Designing an antibody Fv against toxin Doc

The target is toxin Doc from Actinomycetes: MHYLTLPQLLNLAERLGAAEVRDYGLLDSALARPQSSVFGQDAYPDVWQKAAALMESLARNHALVDGNKRLSWYATWVFLHLNGHPLDADFDVDEAEAFVLDVCQGALDVPKIAAQLPRFAR

The starting VH and VL, each numbered sequentially, are: VH: QVQLVESGGGVVQPGRSLRLSCAASGFTSDLYEMHWVRQAPGKGLEWVAIISLFGPEKYYADSVKGRFTISRDNSKNTLHLQMNSLRAEDTAIYYCARDIVIYLPGENDNDLYVWGQGTTVTVSS VL: QSVLTQPPSVSEAPRQRVTISCSGSSSNIRYNSVNWYQQFPGKAPKLLIYYNNERPSGVSDRFSGSKSGTSASLAISGLQSEDEAYYYCAAFDSSLYGDVFGGGTKLTVL

A model of the two together, with the target as the first chain:
């Protein structure tokens, strides 16, 4: 399992034009969440739940001054790509935008985010 | 070995169109951005267009906006630049370039930003 | 006019040191990484420095990069005739949503 590091996440934010960080600790927290354990067991046992946990944290914790929504989408798909699940190059952009907005507004919890992410995979 | 090979350049009259292609091979990562950069005779490098990671976002220099379109065909591992309404000032060598956005531990850092050899576009009457 | 400003040329004697400056703004160099490219006449550019001061494998440690505020600098020590080339700085520009280049600096080894 390949996890994103803070330098990798910051580089991605830079390329998205979202390099102004309000709270680096919130970025660290989001990056740590997929690796969480509860009583010695993986809190997010599959790659989709790990991706969903990352996405939810980045979308909702407001670590950047601007661009949190875009970072949450792209960072999630970078994570999935590194773990063998590349984004479909022809994904429906409007459907993805609506999905990310639902994540940002708290309309979807981790299990529901995880269930929807595969719809965008190649 | 990451390799980029441009094609499609030529001599055309002002107002005509050309389509440039960039064939890519040897990629060790799919996490990259693709760029078109041009260099007019005796001049410096000028950024022209970028297609973002995964392909939905496209950005253009003001000098070409509305006339040029960047596109990416992942099934053929090719990058294209459709150049319409060509002007004399578009005369240049056009390079494609690949910028790996996420650097993995152990990757060859000679492949972080790779340039093709260029294809020449001349716009003259 | 290039968005990033470089001197058009620099020259220095063999075995000496030269620096090439690159001036930008808060929309590029201040918050974004600087790359440097080396270009020999008739050839494609090649990455020389990335992330402000990192060297790809195979690039001599005679080349070093630095960044302060909205300016970057490339230093070349122990100058050799094979260092004669054009050198370009570049950075992502958040207001243009694209890479911007300096005008290039021609290095002559005297």
């Amino acid at each position: 399992m390949h996890y994103l590091t803070l330098p990798q996440l910051l580089n991605l934010a830079e390329r998205l034009g979202a390099a102004e960080v309000r709270d680096y600790g919130l970025l660290d927290s989001a990056l740590a969440r997929p690796q969480s354990s509860v009583f010695g067991q993986d809190a997010y046992p599959d790659v989709w739940q790990k991706a969903a946990a990352l996405m939810e944290s980045l979308a909702r914790n407001h670590a950047l001054v601007d661009g949190n929504k875009r970072l949450s989408w792209y960072a999630t798909w970078v994570f999935l790509h590194l773990n063998g699940h590349p984004l479909d190059a022809d994904f429906d952009v409007d459907e993805a935008e609506a999905f990310v907005l639902d994540v940002c507004q708290g309309a979807l919890d981790v299990p529901k985010i995880a269930a929807q992410l595969p719809r965008f995979a190649r | 070995q990451v390799q980029l090979v441009e094609s499609g350049g030529g001599v055309v009259q002002p107002g005509r169109s050309l389509r440039l292609s960039c064939a890519a091979s040897g990629f060790t990562s799919d996490l990259y951005e693709m760029h078109w950069v041009r260099q007019a005779p005796g001049k410096g490098l000028e950024w022209v267009a970028i297609i973002s990671l995964f392909g939905p976002e496209k950005y253009y220099a003001d000098s070409v906006k509305g006339r040029f379109t960047i596109s990416r065909d992942n099934s053929k591992n090719t990058l294209h630049l459709q150049m319409n309404s060509l002007r004399a000032e578009d005369t240049a060598i056009y390079y494609c370039a690949r910028d790996i956005v996420i650097y993995l531990p152990g990757e060859n850092d000679n492949d972080l930003y790779v340039w093709g050899q260029g294809t020449t576009v001349t716009v003259s009457s | 006019q290039s968005v990033l400003t470089q001197p058009p040329s620099v020259s220095e004697a063999p075995r000496q040191r030269v620096t090439i400056s690159c001036s930008g703004s808060s929309s590029n160099i201040r918050y974004n990484s600087v790359n440097w490219y080396q270009q020999f006449p008739g050839k494609a550019p090649k990455l020389l420095i990335y992330y402000n001061n990192e060297r790809p494998s195979g690039v001599s440690d005679r080349f070093s990069g630095s960044k302060s505020g909205t300016s970057a600098s490339l230093a070349i020590s122990g100058l050799q005739s094979e260092d004669e080339a054009y050198y370009y700085c570049a950075a992502f520009d958040s207001s243009l949503y694209g890479d911007v280049f300096g005008g290039g600096t021609k290095l002559t080894v005297l």

All structures and binding effects here are predicted from modelled interfaces, not measured.

Q: What happens when VH takes Leu31→Lys, Tyr59→Asn, Ile102→Met and Leu104→Ser together?

A: The step is predicted to be severely damaging, and no reliable binding mode emerges. Originally, Leu31, Ile102 and Leu104 cover a helical patch including target Val78 and Leu82, while Tyr59 grazes target Arg70. Charged or polar replacements probably suit that greasy patch poorly, but no single mutation can be blamed.

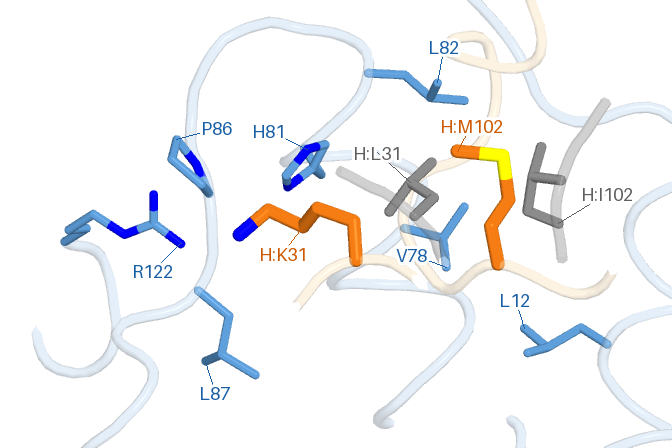
VH Leu31→Lys and Ile102→Met are overlaid on the earlier pose near target Val78, His81 and Leu82, with old side chains gray, new ones orange and target residues blue. In every panel, a dashed line is a polar contact in that particular model; the discussion ignores those that don't recur across predictions.

Q: What does VL Phe92→Arg do in CDR-L3?

A: The modelled interaction gets much stronger, making this the best design so far. Like phenylalanine, arginine rests against target Arg15, but it also hydrogen-bonds to that residue's backbone. This bond and a new contact between VL Tyr97 and target Gly17 may outweigh the neighbouring positive charges and the loss of the VL Asp99 salt bridge and VH Tyr103 backbone bond.

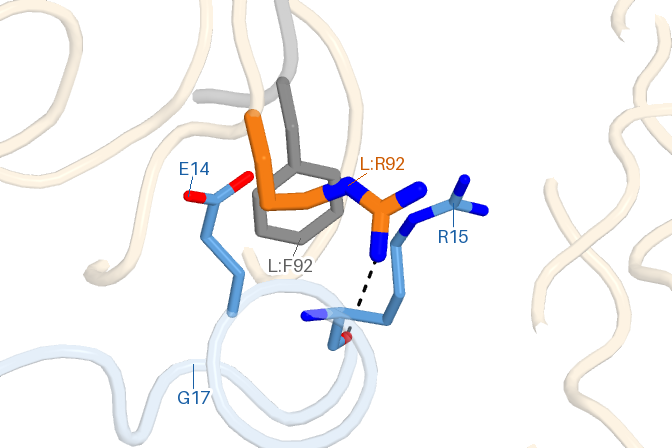
VL Phe92→Arg is shown beside target Glu14, Arg15 and Gly17.

Q: How does VH Ile100→Tyr fare in CDR-H3?

A: It is predicted to be damaging and is dropped. Ile100 makes a backbone hydrogen bond to target Arg15, whereas tyrosine only brushes target Asn11 and Arg15. The larger ring may shift the loop, a cost that VH Tyr103 regaining its bond to target Gln8 does not cover.

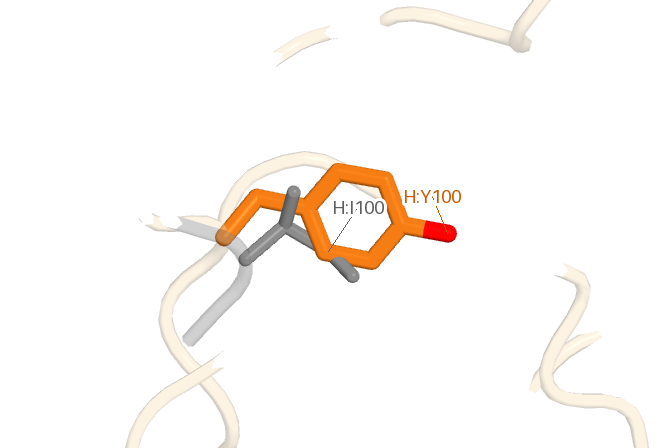
VH Ile100→Tyr is shown with no target residue close enough to draw.

Q: And VH Ile102→Tyr, in the same loop?

A: The modelled interaction gets far weaker, so isoleucine stays. It nestles against target Gln8 and Val78, while the tyrosine variant cannot be placed with confidence. The site seems to need a compact, branched hydrophobic side chain.

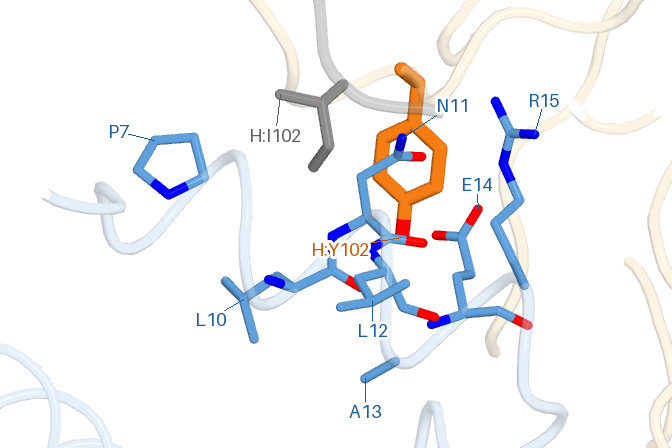
VH Ile102→Tyr is overlaid on the earlier pose near target Asn11, Leu12 and Arg15.

Q: What about VH Asp30→Ser, Phe54→Pro and Ile102→Phe with VL Asn32→Tyr?

A: This combination is predicted to be highly damaging and is discarded, its docking left uncertain. Beforehand, Asp30 meets target His81, Asn32 skims target Glu14 and Ala19, and Phe54 spans target Tyr74, Trp77, Val78 and Leu87. Proline could hardly cover that surface, and position 102 again carries a ring, but these effects cannot be separated.

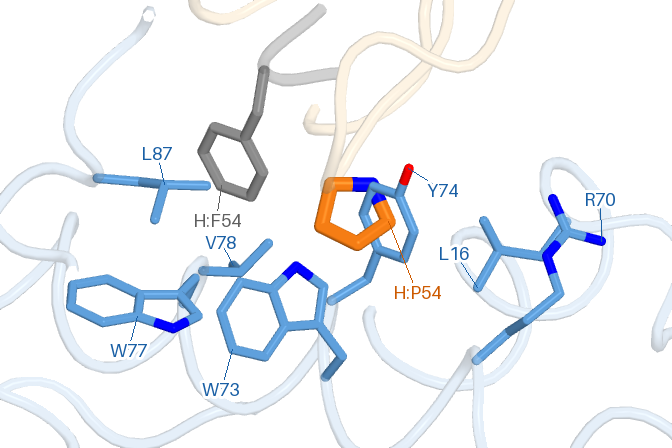
VH Phe54→Pro is overlaid on the earlier pose near target Tyr74, Trp77, Val78 and Leu87.

Q: What follows from VH Pro56→Ile in CDR-H2?

A: The mutation is predicted to be advantageous and joins Arg92 in the best design so far. Proline contacts target Phe91; isoleucine keeps that contact and reaches target Tyr74, which VH Glu57 stops leaning on. VH Tyr103 also recovers its bond to target Gln8. A branched hydrocarbon probably fills the space between the aromatic rings better.

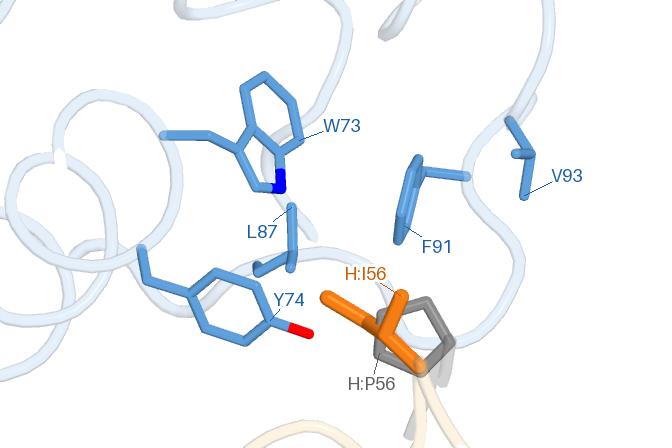
VH Pro56→Ile is shown among target Trp73, Tyr74, Leu87 and Phe91.

Q: Does VH Ser52→Thr, also in CDR-H2, make a difference?

A: It is predicted to be tolerated, without gain, so serine remains. Both hydroxyls hydrogen-bond to target Tyr74. Threonine adds packing there, but VH Phe54 loses its own contact with that ring, perhaps making an even trade.

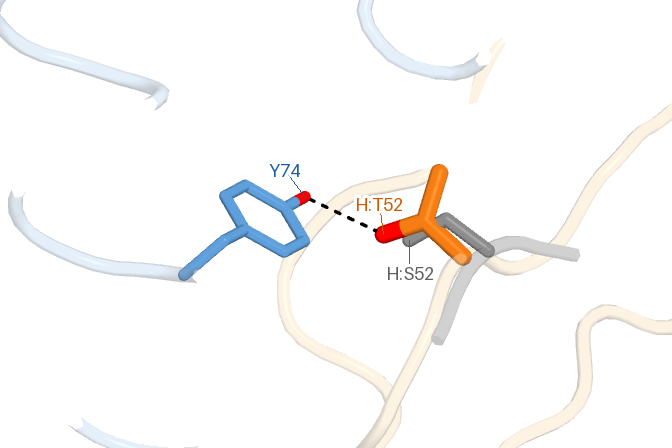
VH Ser52→Thr is shown next to target Tyr74.

Q: What if VH Tyr32→Ala, Leu53→Phe and Asp99→Phe accompany VL Arg92→Phe?

A: The modelled interaction is about as strong as before, and the set is not kept. VH position 32 has no lasting contact either way, while position 53 moves from target Tyr74 to Leu12 and Val78. At target Arg15, VH Phe99 replaces a salt bridge with packing, VL position 92 loses its hydrogen bond, and VL Asp99 regains its salt bridge. Gains and losses may cancel.

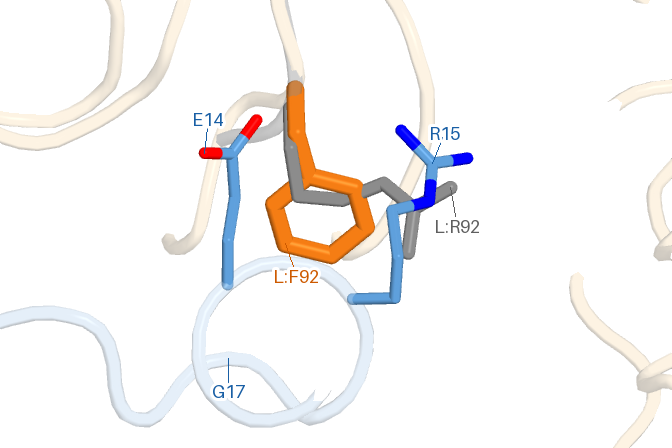
VL Arg92→Phe is shown near target Glu14, Arg15 and Gly17.

Q: How does CDR-L3 respond to VL Ser94→Asn?

A: Predicted binding hardly changes, and serine stays. Either small polar residue lies against target Gly17. VH Glu33 loses its salt bridge to target Arg15 at no evident net cost.

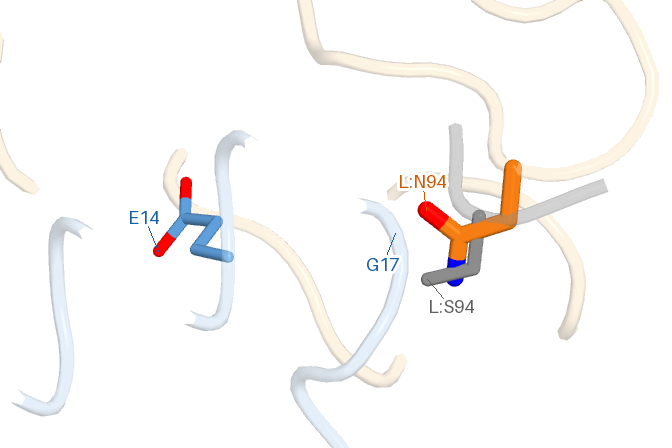
VL Ser94→Asn is shown near target Glu14 and Gly17.

Q: What is the effect of VH Leu104→His in CDR-H3?

A: The prediction is neutral, and leucine is retained. Leucine sits against target Leu82, which the more polar histidine only grazes, suggesting that this contact contributes little.

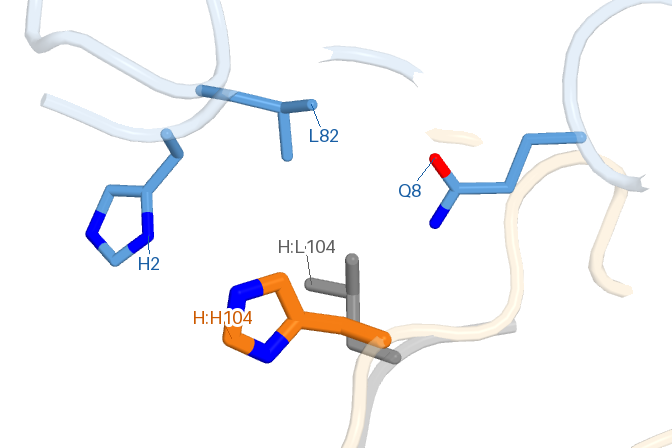
VH Leu104→His is shown near target His2, Gln8 and Leu82.

Q: Where does VH Val101→Thr, in the same loop, lead?

A: The modelled interaction weakens sharply, and valine stays. Threonine preserves the backbone hydrogen bond to target Asn11 but loses the packing against target Leu12 and Arg15. The VH Glu33 salt bridge and VH Leu104 contact also go, although their loss or loosening was tolerated earlier. Since the two side chains have similar shapes, the likely problem is a hydroxyl in a nonpolar spot.

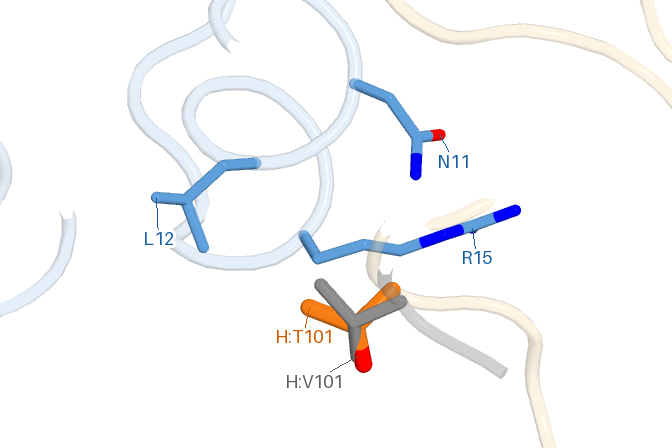
VH Val101→Thr is shown against target Asn11, Leu12 and Arg15.

Q: What comes of combining VH Tyr32→Val, Phe54→Leu, Asp99→Phe and Tyr103→Ile?

A: The modelled interaction gets stronger, and all four enter the best design so far. Leu54 keeps target Trp77 and Val78, exchanging Tyr74 and Leu87 for His81. Phe99 gives up the salt bridge and scarcely reaches target Arg15, Ile103 retains the backbone bond to target Gln8, and position 32 still lacks a consistent partner. Nearby, VH Leu53 gains target Val78 and VH Asp30 hydrogen-bonds to target His81. A better fit along this helix is plausible, but no mutation earns the credit alone.

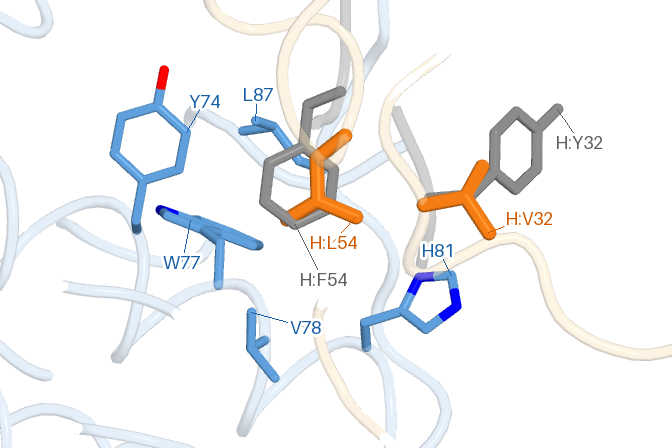
VH Phe54→Leu and Tyr32→Val are shown with target Tyr74, Trp77, Val78 and His81.

Q: Does VH Pro105→Glu in CDR-H3 matter?

A: It is predicted to be tolerated but no better, so proline remains. Neither residue engages the target steadily, which probably leaves the added charge with little to do.

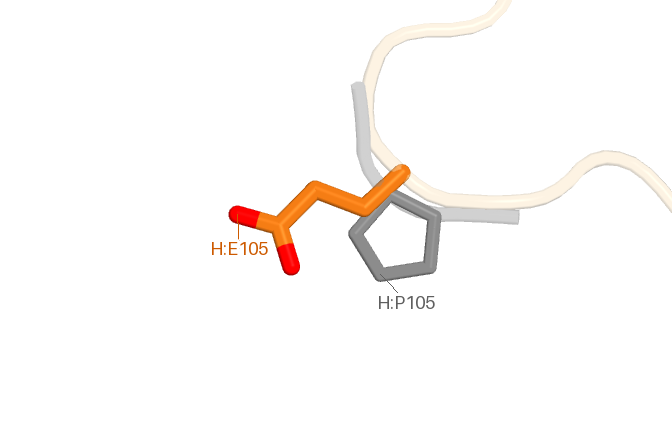
VH Pro105→Glu is shown with no target residue within drawing range.

Q: What does VL Tyr97→Met bring to CDR-L3?

A: Modelled binding stays about level, and tyrosine is kept. Its light contacts with target Leu16 and Arg70 give way to methionine resting on target Gly17, apparently a comparable arrangement.

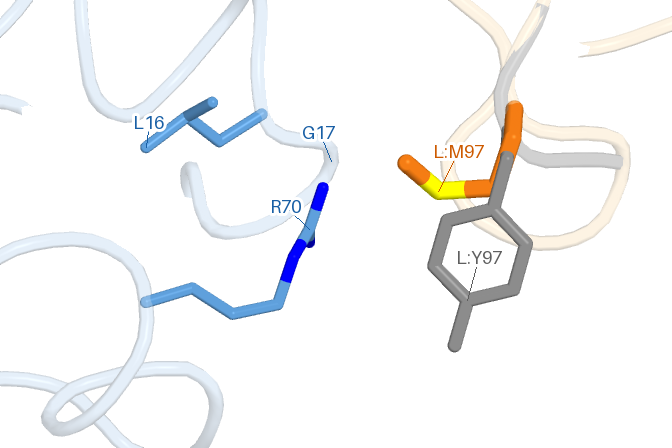
VL Tyr97→Met is shown near target Leu16, Gly17 and Arg70.

The best design overall carries VL Phe92→Arg and VH Tyr32→Val, Phe54→Leu, Pro56→Ile, Asp99→Phe and Tyr103→Ile. It has a confidently modelled interface and is predicted to bind far more strongly than the start.

Its sequence is: VH: QVQLVESGGGVVQPGRSLRLSCAASGFTSDLVEMHWVRQAPGKGLEWVAIISLLGIEKYYADSVKGRFTISRDNSKNTLHLQMNSLRAEDTAIYYCARFIVIILPGENDNDLYVWGQGTTVTVSS VL: QSVLTQPPSVSEAPRQRVTISCSGSSSNIRYNSVNWYQQFPGKAPKLLIYYNNERPSGVSDRFSGSKSGTSASLAISGLQSEDEAYYYCAARDSSLYGDVFGGGTKLTVL

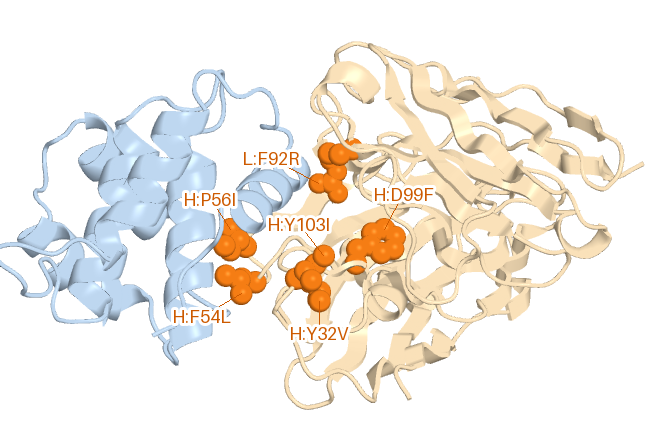
The final complex shows the target in pale blue and the binder in pale orange, with side chains changed from the start as orange spheres.

For this target, the predictions favor branched hydrophobic residues at the heart of the interface: VH Val101 against target Leu12 and Arg15, VH Ile102 against Gln8 and Val78, and VH Ile56 among Trp73, Tyr74, Leu87 and Phe91. Leucine or phenylalanine at VH 54 covers target Trp77 and Val78. Around target Arg15, they favor VL Arg92 bonding to the backbone, while the VH Asp99 salt bridge appears dispensable. VH 52, 104 and 105 and VL 94 and 97 accept the substitutions tried. The predictions argue against a polar side chain at VH 101 and bulky rings at VH 100 or 102.